Side-chain swaps in a minibinder against a RelE/ParE family toxin

A methionine on one of the target's helices sits amid the binding site, with leucines nearby and polar and charged residues around them. The site spans helices and an N-terminal strand of a type II toxin-antitoxin system RelE/ParE family toxin from Erwiniaceae. Every structure and binding effect here is predicted by computation, not measured.

Target: MTYKLTQPALRHLTAISEYTQKEWGPAQEENSMGQLQTIMELLGKNPKTGTPRDDVRPGLRAYPIGRHNIYFRTAPHGVNIIAVLHQSQDPQKHL

Starting binder: QSTRFENFYRRLKEIFSEEKLDRLWNEVFRIPAKRRRGYSREELREKYLKRMSSTLLYFLFRAAADDLGDEELAEELEEEFKARR

The two are predicted to dock like this:
Amino acid sequence: MTYKLTQPALRHLTAISEYTQKEWGPAQEENSMGQLQTIMELLGKNPKTGTPRDDVRPGLRAYPIGRHNIYFRTAPHGVNIIAVLHQSQDPQKHL
Amino acid sequence: QSTRFENFYRRLKEIFSEEKLDRLWNEVFRIPAKRRRGYSREELREKYLKRMSSTLLYFLFRAAADDLGDEELAEELEEEFKARR
């Protein structure tokens, strides 16, 4: 009933946090990261939401949030978060 | 630095044993880190705490608990993260 973060997803989240904090300050970073946390919980509870992206990788799904997309797969515990990429990034090149 | 970041970690220090915290930090430090060259574990810990929001720290510790296969620890972290404030 929950989500698990892969190592690539952690690296992406760390980079987003550092960028947002640098560009917009700690308050905005906390808000943005909190929104990501909320959406990942939602995905864990509703694993079949979002859009299928089997064109990128079998079983992959995507969910948009702000200027990013969350890429995930269903799993027995809910979802595995595979990547969190900026909407300008091609998932076929970055996954 | 933000007092909100320290509030989550400070809470964990109040309720988790040093051994439980060390297990989490050991997993965090196993993440390949270009920035870890020449730092002691204590210096890395302080460096991470200075730079992180509470939410990013939660993500790292949750992933650490998951890598350890410790679902109870992951749930404890989630409960404490949601109870912060």

The binder has 85 residues. Its fourth helix lays Thr55, Leu56, Phe59 and Leu60 against the target's helices, with Phe59 touching that methionine, target Met33. Each round makes one swap in the parent, the best binder so far.

Round 1. What does p.Pro32Leu, in helix 2, do to the predicted strength of the complex?

Result: It strengthens it, and this variant becomes the parent. Neither residue touches the target steadily, so the effect is probably indirect, perhaps because leucine suits a helix better than proline. Elsewhere, binder Glu78 gains a hydrogen bond to target Thr2, while salt bridges to target Glu30 and Glu41 disappear.

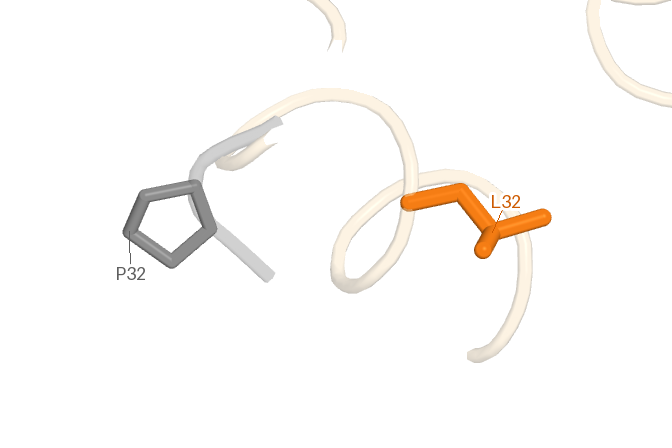
The old binder is overlaid on the new pose for p.Pro32Leu, with the old side chain gray, the new one orange and no target residue (blue in other close-ups) near enough to draw. In every panel, a dashed line is a polar contact in that particular model; some don't hold up in repeat predictions, and the text doesn't count them.

Round 2. Is the p.Arg62Tyr variant, altered in helix 4, predicted to bind more tightly or more loosely than the parent?

Result: More loosely, so the parent stays. Arginine lies against target Tyr3 and hydrogen-bonds to its backbone, whereas tyrosine rests only on target Met1. A rigid ring probably cannot reach the strand as the long, flexible arginine does.

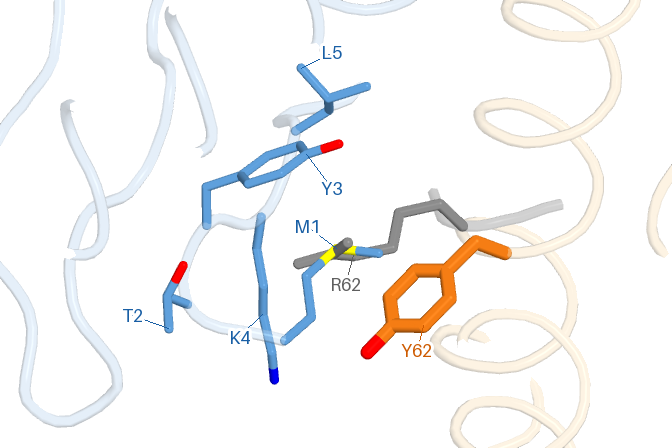
The p.Arg62Tyr swap is shown with target Met1 through Leu5.

Round 3. Does p.Glu78Leu, in helix 5, give the target a stronger predicted partner?

Result: No, an equivalent one, and it is not kept. Glutamate's hydrogen bonds to target Thr2 give way to leucine packing against target Glu41, and binder Arg62 gains a salt bridge to that glutamate. The gains may offset the losses.

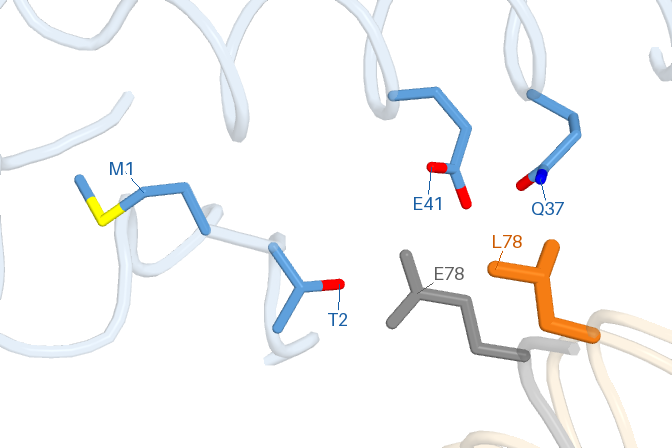
The p.Glu78Leu swap appears with target Met1, Thr2, Gln37 and Glu41.

Round 4. What does p.Ala83Leu, near the end of helix 5, do to predicted binding?

Result: Nothing notable, so alanine stays. Both residues touch target Gln37 and Thr38. Leucine also reaches target Gly34 but loses a backbone hydrogen bond to target Glu41, and its added bulk seems to buy little.

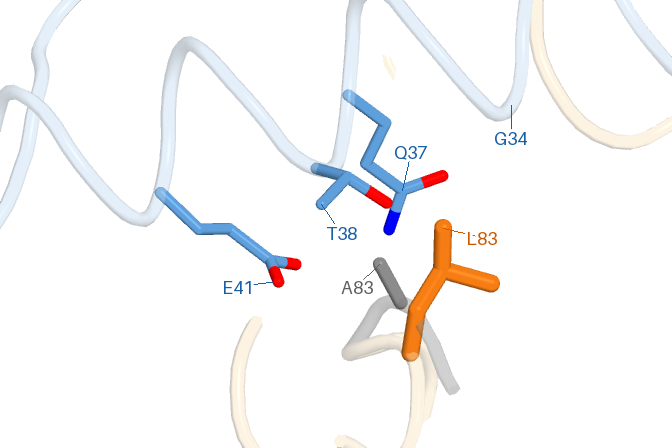
The p.Ala83Leu swap sits beside target Gly34, Gln37, Thr38 and Glu41.

Round 5. With p.Glu71Asp in helix 5, is the modelled binding tighter or looser?

Result: Tighter, making this the new parent. Glutamate only grazes target Met1 and Lys4, but aspartate forms a salt bridge with Lys4. The charge is unchanged, so the shorter side chain probably positions it better. Binder Tyr58 also gains a hydrogen bond to target Tyr3.

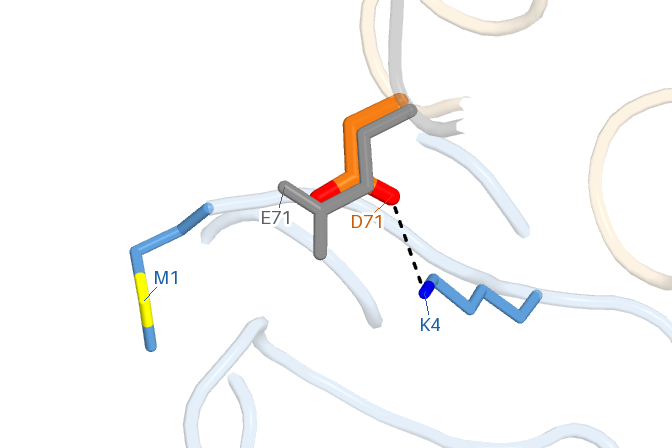
The p.Glu71Asp swap is shown with target Met1 and Lys4.

Round 6. Would p.Arg62Asn, in helix 4, be expected to make a stronger partner?

Result: No, a far weaker one, and it is discarded. The parent's arginine hydrogen-bonds to target Thr2 and the backbone of target Tyr3, while asparagine merely brushes target Met1. Asparagine can donate hydrogen bonds but is probably too short here. Binder Tyr58 and Asp66 lose their bonds to the strand too.

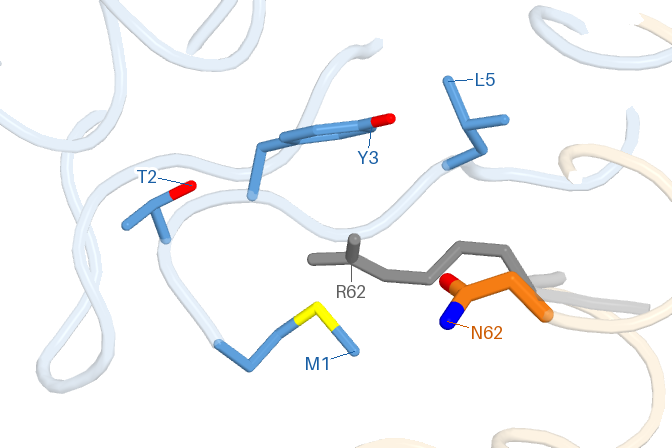
The p.Arg62Asn swap appears with target Met1, Thr2, Tyr3 and Leu5.

Round 7. How does p.Phe59Ser, in helix 4, affect the computed strength of the complex?

Result: It weakens it, so phenylalanine stays. The ring nestles among target Leu5, Leu13, Met33, Gln37 and Met40, whereas serine makes only glancing contact with nearby leucines. A small polar side chain presumably leaves this largely hydrophobic patch unfilled.

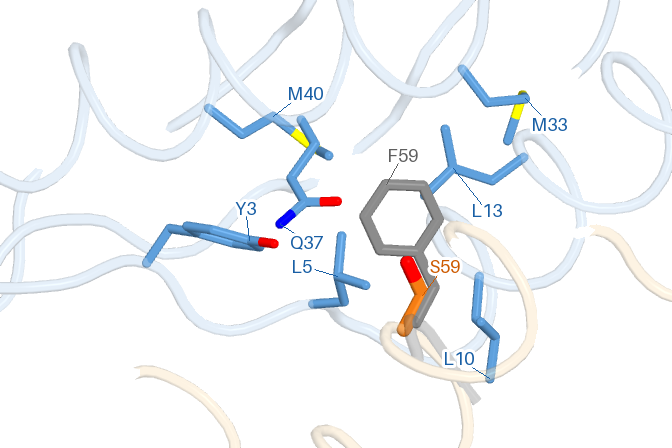
The p.Phe59Ser swap is surrounded by target Tyr3, Leu5, Leu10, Leu13, Met33, Gln37 and Met40.

Round 8. On the parent that now carries Asp71, does p.Arg62Tyr tighten or loosen predicted binding?

Result: It loosens it greatly and is dropped. Tyrosine again settles on target Met1, giving up arginine's hydrogen bonds to target Thr2 and Tyr3. Binder Tyr58 also loses its bond to Tyr3, which the earlier parent lacked, and that may contribute to the larger fall.

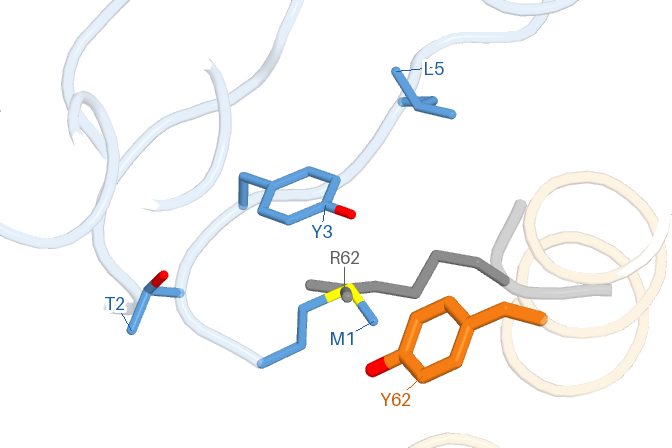
The p.Arg62Tyr swap is drawn with target Met1, Thr2, Tyr3 and Leu5.

Round 9. Does p.Asp66Pro, late in helix 4, offer the target a stronger predicted partner?

Result: No, a weaker one, so the parent stands. Both residues touch target Lys4, but only aspartate hydrogen-bonds to the backbone of target Leu5. Proline's side chain cannot make that bond and may also distort the helix.

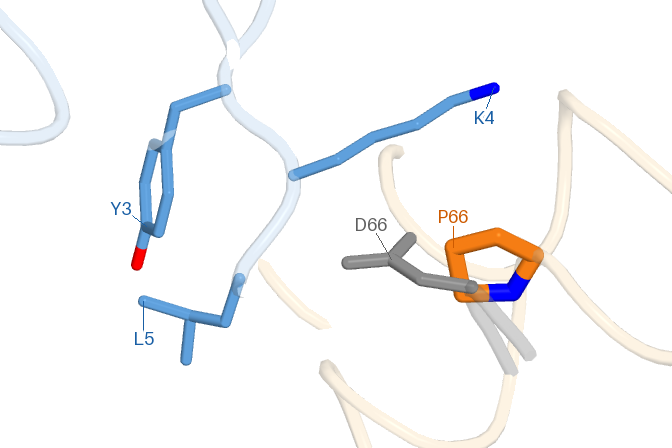
The p.Asp66Pro swap lies beside target Tyr3, Lys4 and Leu5.

Round 10. What does p.Arg35Glu, in the loop after helix 2, do to predicted affinity?

Result: Nothing notable, and it is not kept. Arginine lies against target Arg11 and hydrogen-bonds to target Thr14. Glutamate trades that bond for a salt bridge with Arg11, while binder Tyr58 loses its bond to target Tyr3. The better charge match may simply balance these losses.

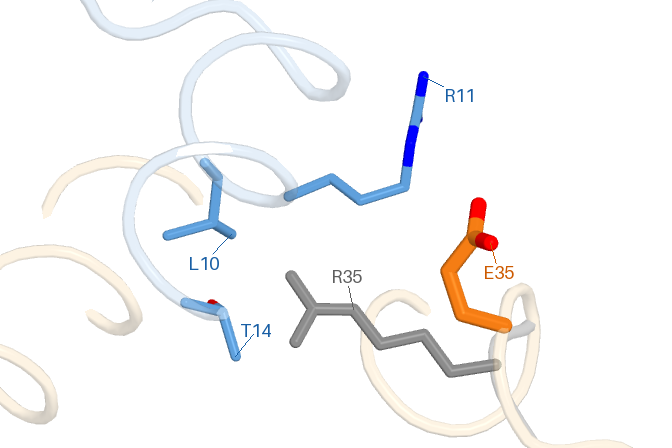
The p.Arg35Glu swap appears with target Leu10, Arg11 and Thr14.

Round 11. Is p.Arg62Glu, in helix 4, predicted to tighten or loosen binding?

Result: It loosens it greatly, so arginine stays. Glutamate rests on target Met1 and loses the bonds to target Thr2 and Tyr3. Like tyrosine and asparagine, it lacks arginine's long reach and positively charged, hydrogen-donating tip. With each replacement, binder Arg4 gains salt bridges to target Glu29 and Glu30, suggesting a shifted pose that does not repay the loss.

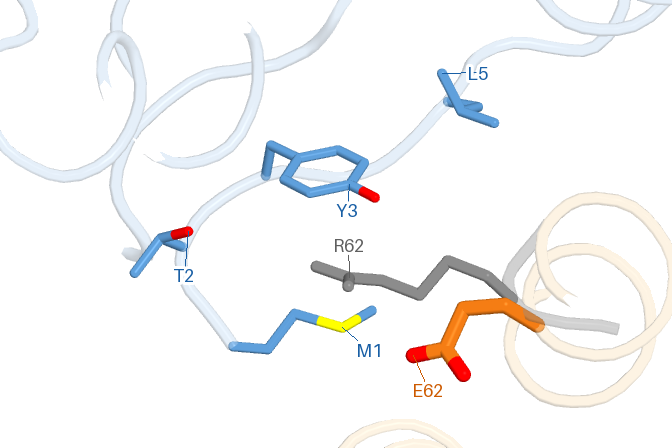
The p.Arg62Glu swap is shown with target Met1, Thr2, Tyr3 and Leu5.

Round 12. Does p.Met52Arg, in the loop before helix 4, make a stronger partner in the prediction?

Result: Yes, a stronger one, which becomes the parent. Neither residue contacts the target steadily. Elsewhere, binder Ile31 and Leu32 come to rest on target Leu10, and Ile31 gains a backbone hydrogen bond to target Arg11, though binder Glu78 releases target Thr2. Helix 2 may be better seated, but the contacts do not show why.

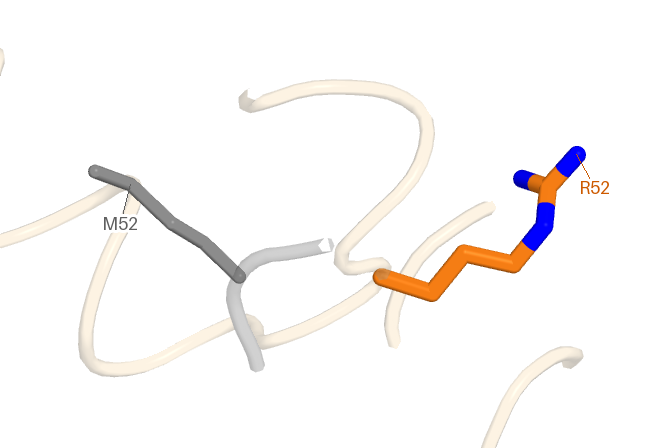
The old binder is overlaid on the new pose for p.Met52Arg, with no target residue near enough to draw.

Round 13. What does p.Ala74Val, in helix 5, do to the modelled strength of the complex?

Result: Nothing notable, so alanine remains. Neither side chain has a lasting target contact. Some helix 2 contacts lapse and binder Arg51 gains a hydrogen bond involving target Gln21, with no clear net effect.

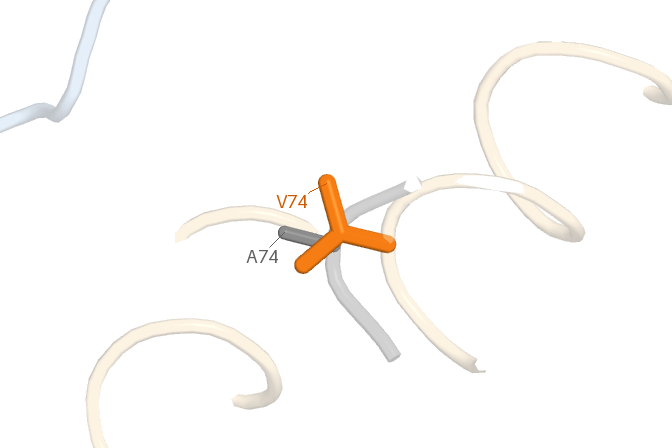
The p.Ala74Val swap is shown with no target residue in range.

Round 14. Should p.Thr55Val, early in helix 4, bind more tightly or more loosely by prediction?

Result: Neither; it binds about as well and is not adopted. Both residues touch target Met33, and valine adds target Gly34. They are similar in shape, so threonine's hydroxyl appears dispensable.

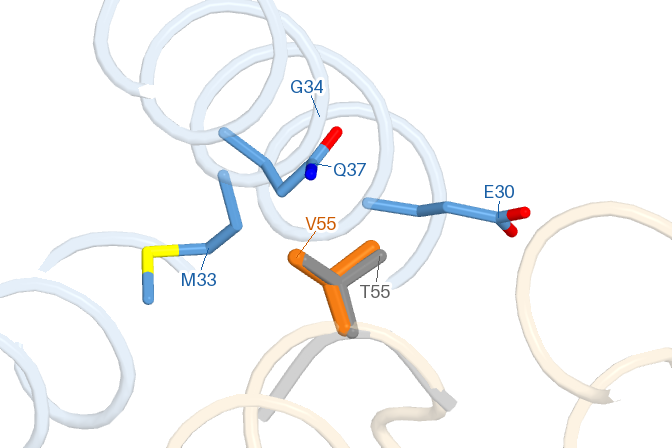
The p.Thr55Val swap sits beside target Glu30, Met33, Gly34 and Gln37.

Round 15. Does p.Leu56Ile, in helix 4, give a stronger computed partner?

Result: No, an equivalent one, so leucine stays. Both isomers lie against target Thr14 and Ser17, a surface that seems to accept either branching pattern.

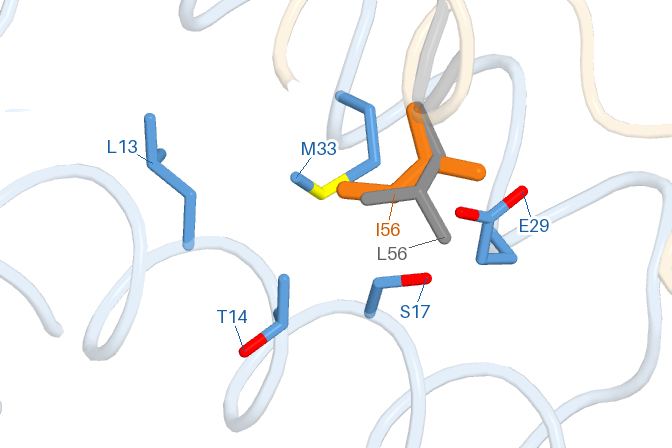
The p.Leu56Ile swap appears with target Leu13, Thr14, Ser17, Glu29 and Met33.

Round 16. What does p.Gln1Met, at the binder's N-terminus, do to predicted binding?

Result: Nothing notable, and glutamine is retained. It touches target Pro26, while methionine finds no steady partner, so this contact probably contributes little.

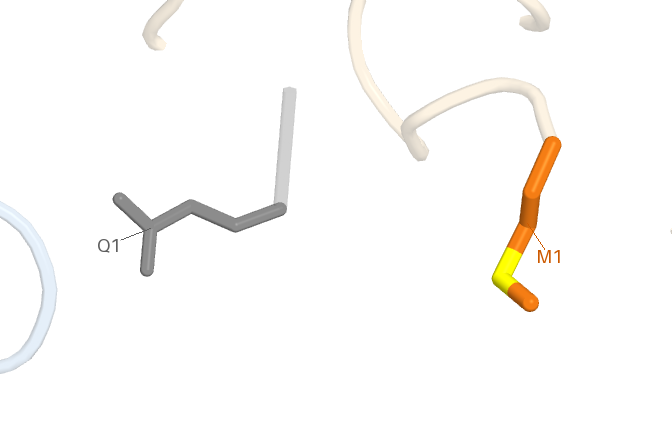
The old binder is overlaid on the new pose for p.Gln1Met, with no target residue close enough to draw.

Round 17. Is the p.Lys82Gln variant, altered in helix 5, expected to bind more tightly or more loosely?

Result: Neither, and the parent stands. Lysine forms a salt bridge with target Glu41 but lies near the like charge of target Lys45. Glutamine avoids that repulsion and hydrogen-bonds to Glu41, while binder Arg85 takes up a salt bridge with it, plausibly an even exchange.

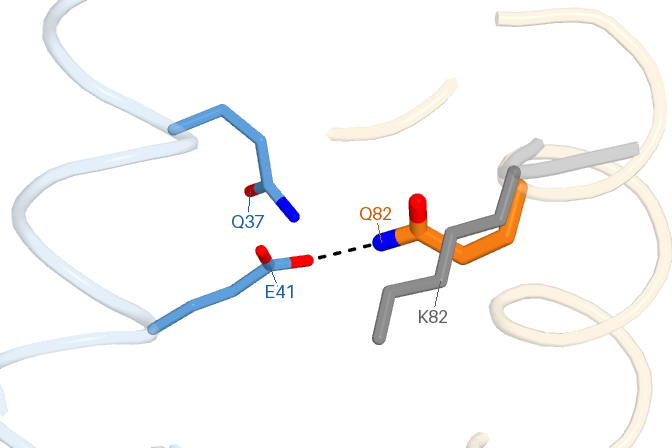
The p.Lys82Gln swap is shown with target Gln37 and Glu41.

The best design carries p.Pro32Leu, p.Glu71Asp and p.Met52Arg. It is predicted to bind far better than the starting binder, with a confidently modelled interface.

Final binder: QSTRFENFYRRLKEIFSEEKLDRLWNEVFRILAKRRRGYSREELREKYLKRRSSTLLYFLFRAAADDLGDDELAEELEEEFKARR

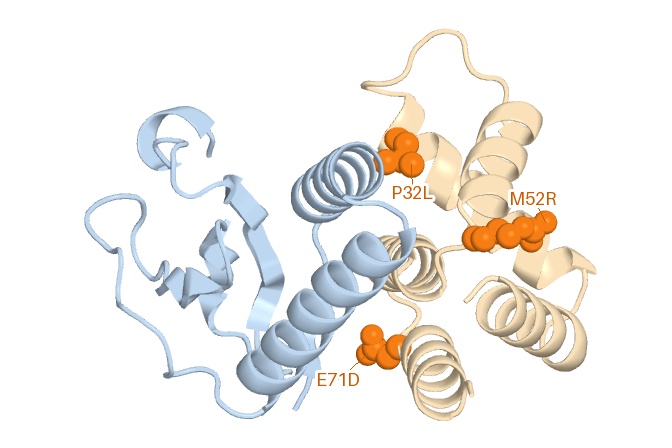
The whole final complex shows the target in pale blue, the binder in pale orange and the side chains that differ from the start as orange spheres.

The predictions favor a binder that covers the target's hydrophobic patch and grips its N-terminal strand. For the patch around target Leu5, Leu13, Met33 and Met40, they favor a large nonpolar side chain like Phe59. Along the strand, they favor Arg62 bonding to target Thr2 and Tyr3, Asp66 bonding to the backbone of target Leu5, and the short acid Asp71 pairing with target Lys4. Leucine at binder position 32, which ends up against target Leu10, Arg11 and Thr14, is preferred to proline, and arginine at 52 seems to help indirectly.

They disfavor tyrosine, asparagine or glutamate at binder position 62, serine at 59 and proline at 66. The swaps tried at binder positions 1, 35, 55, 56, 74, 78, 82 and 83 make little predicted difference, so an added contact or salt bridge does not by itself promise a better design.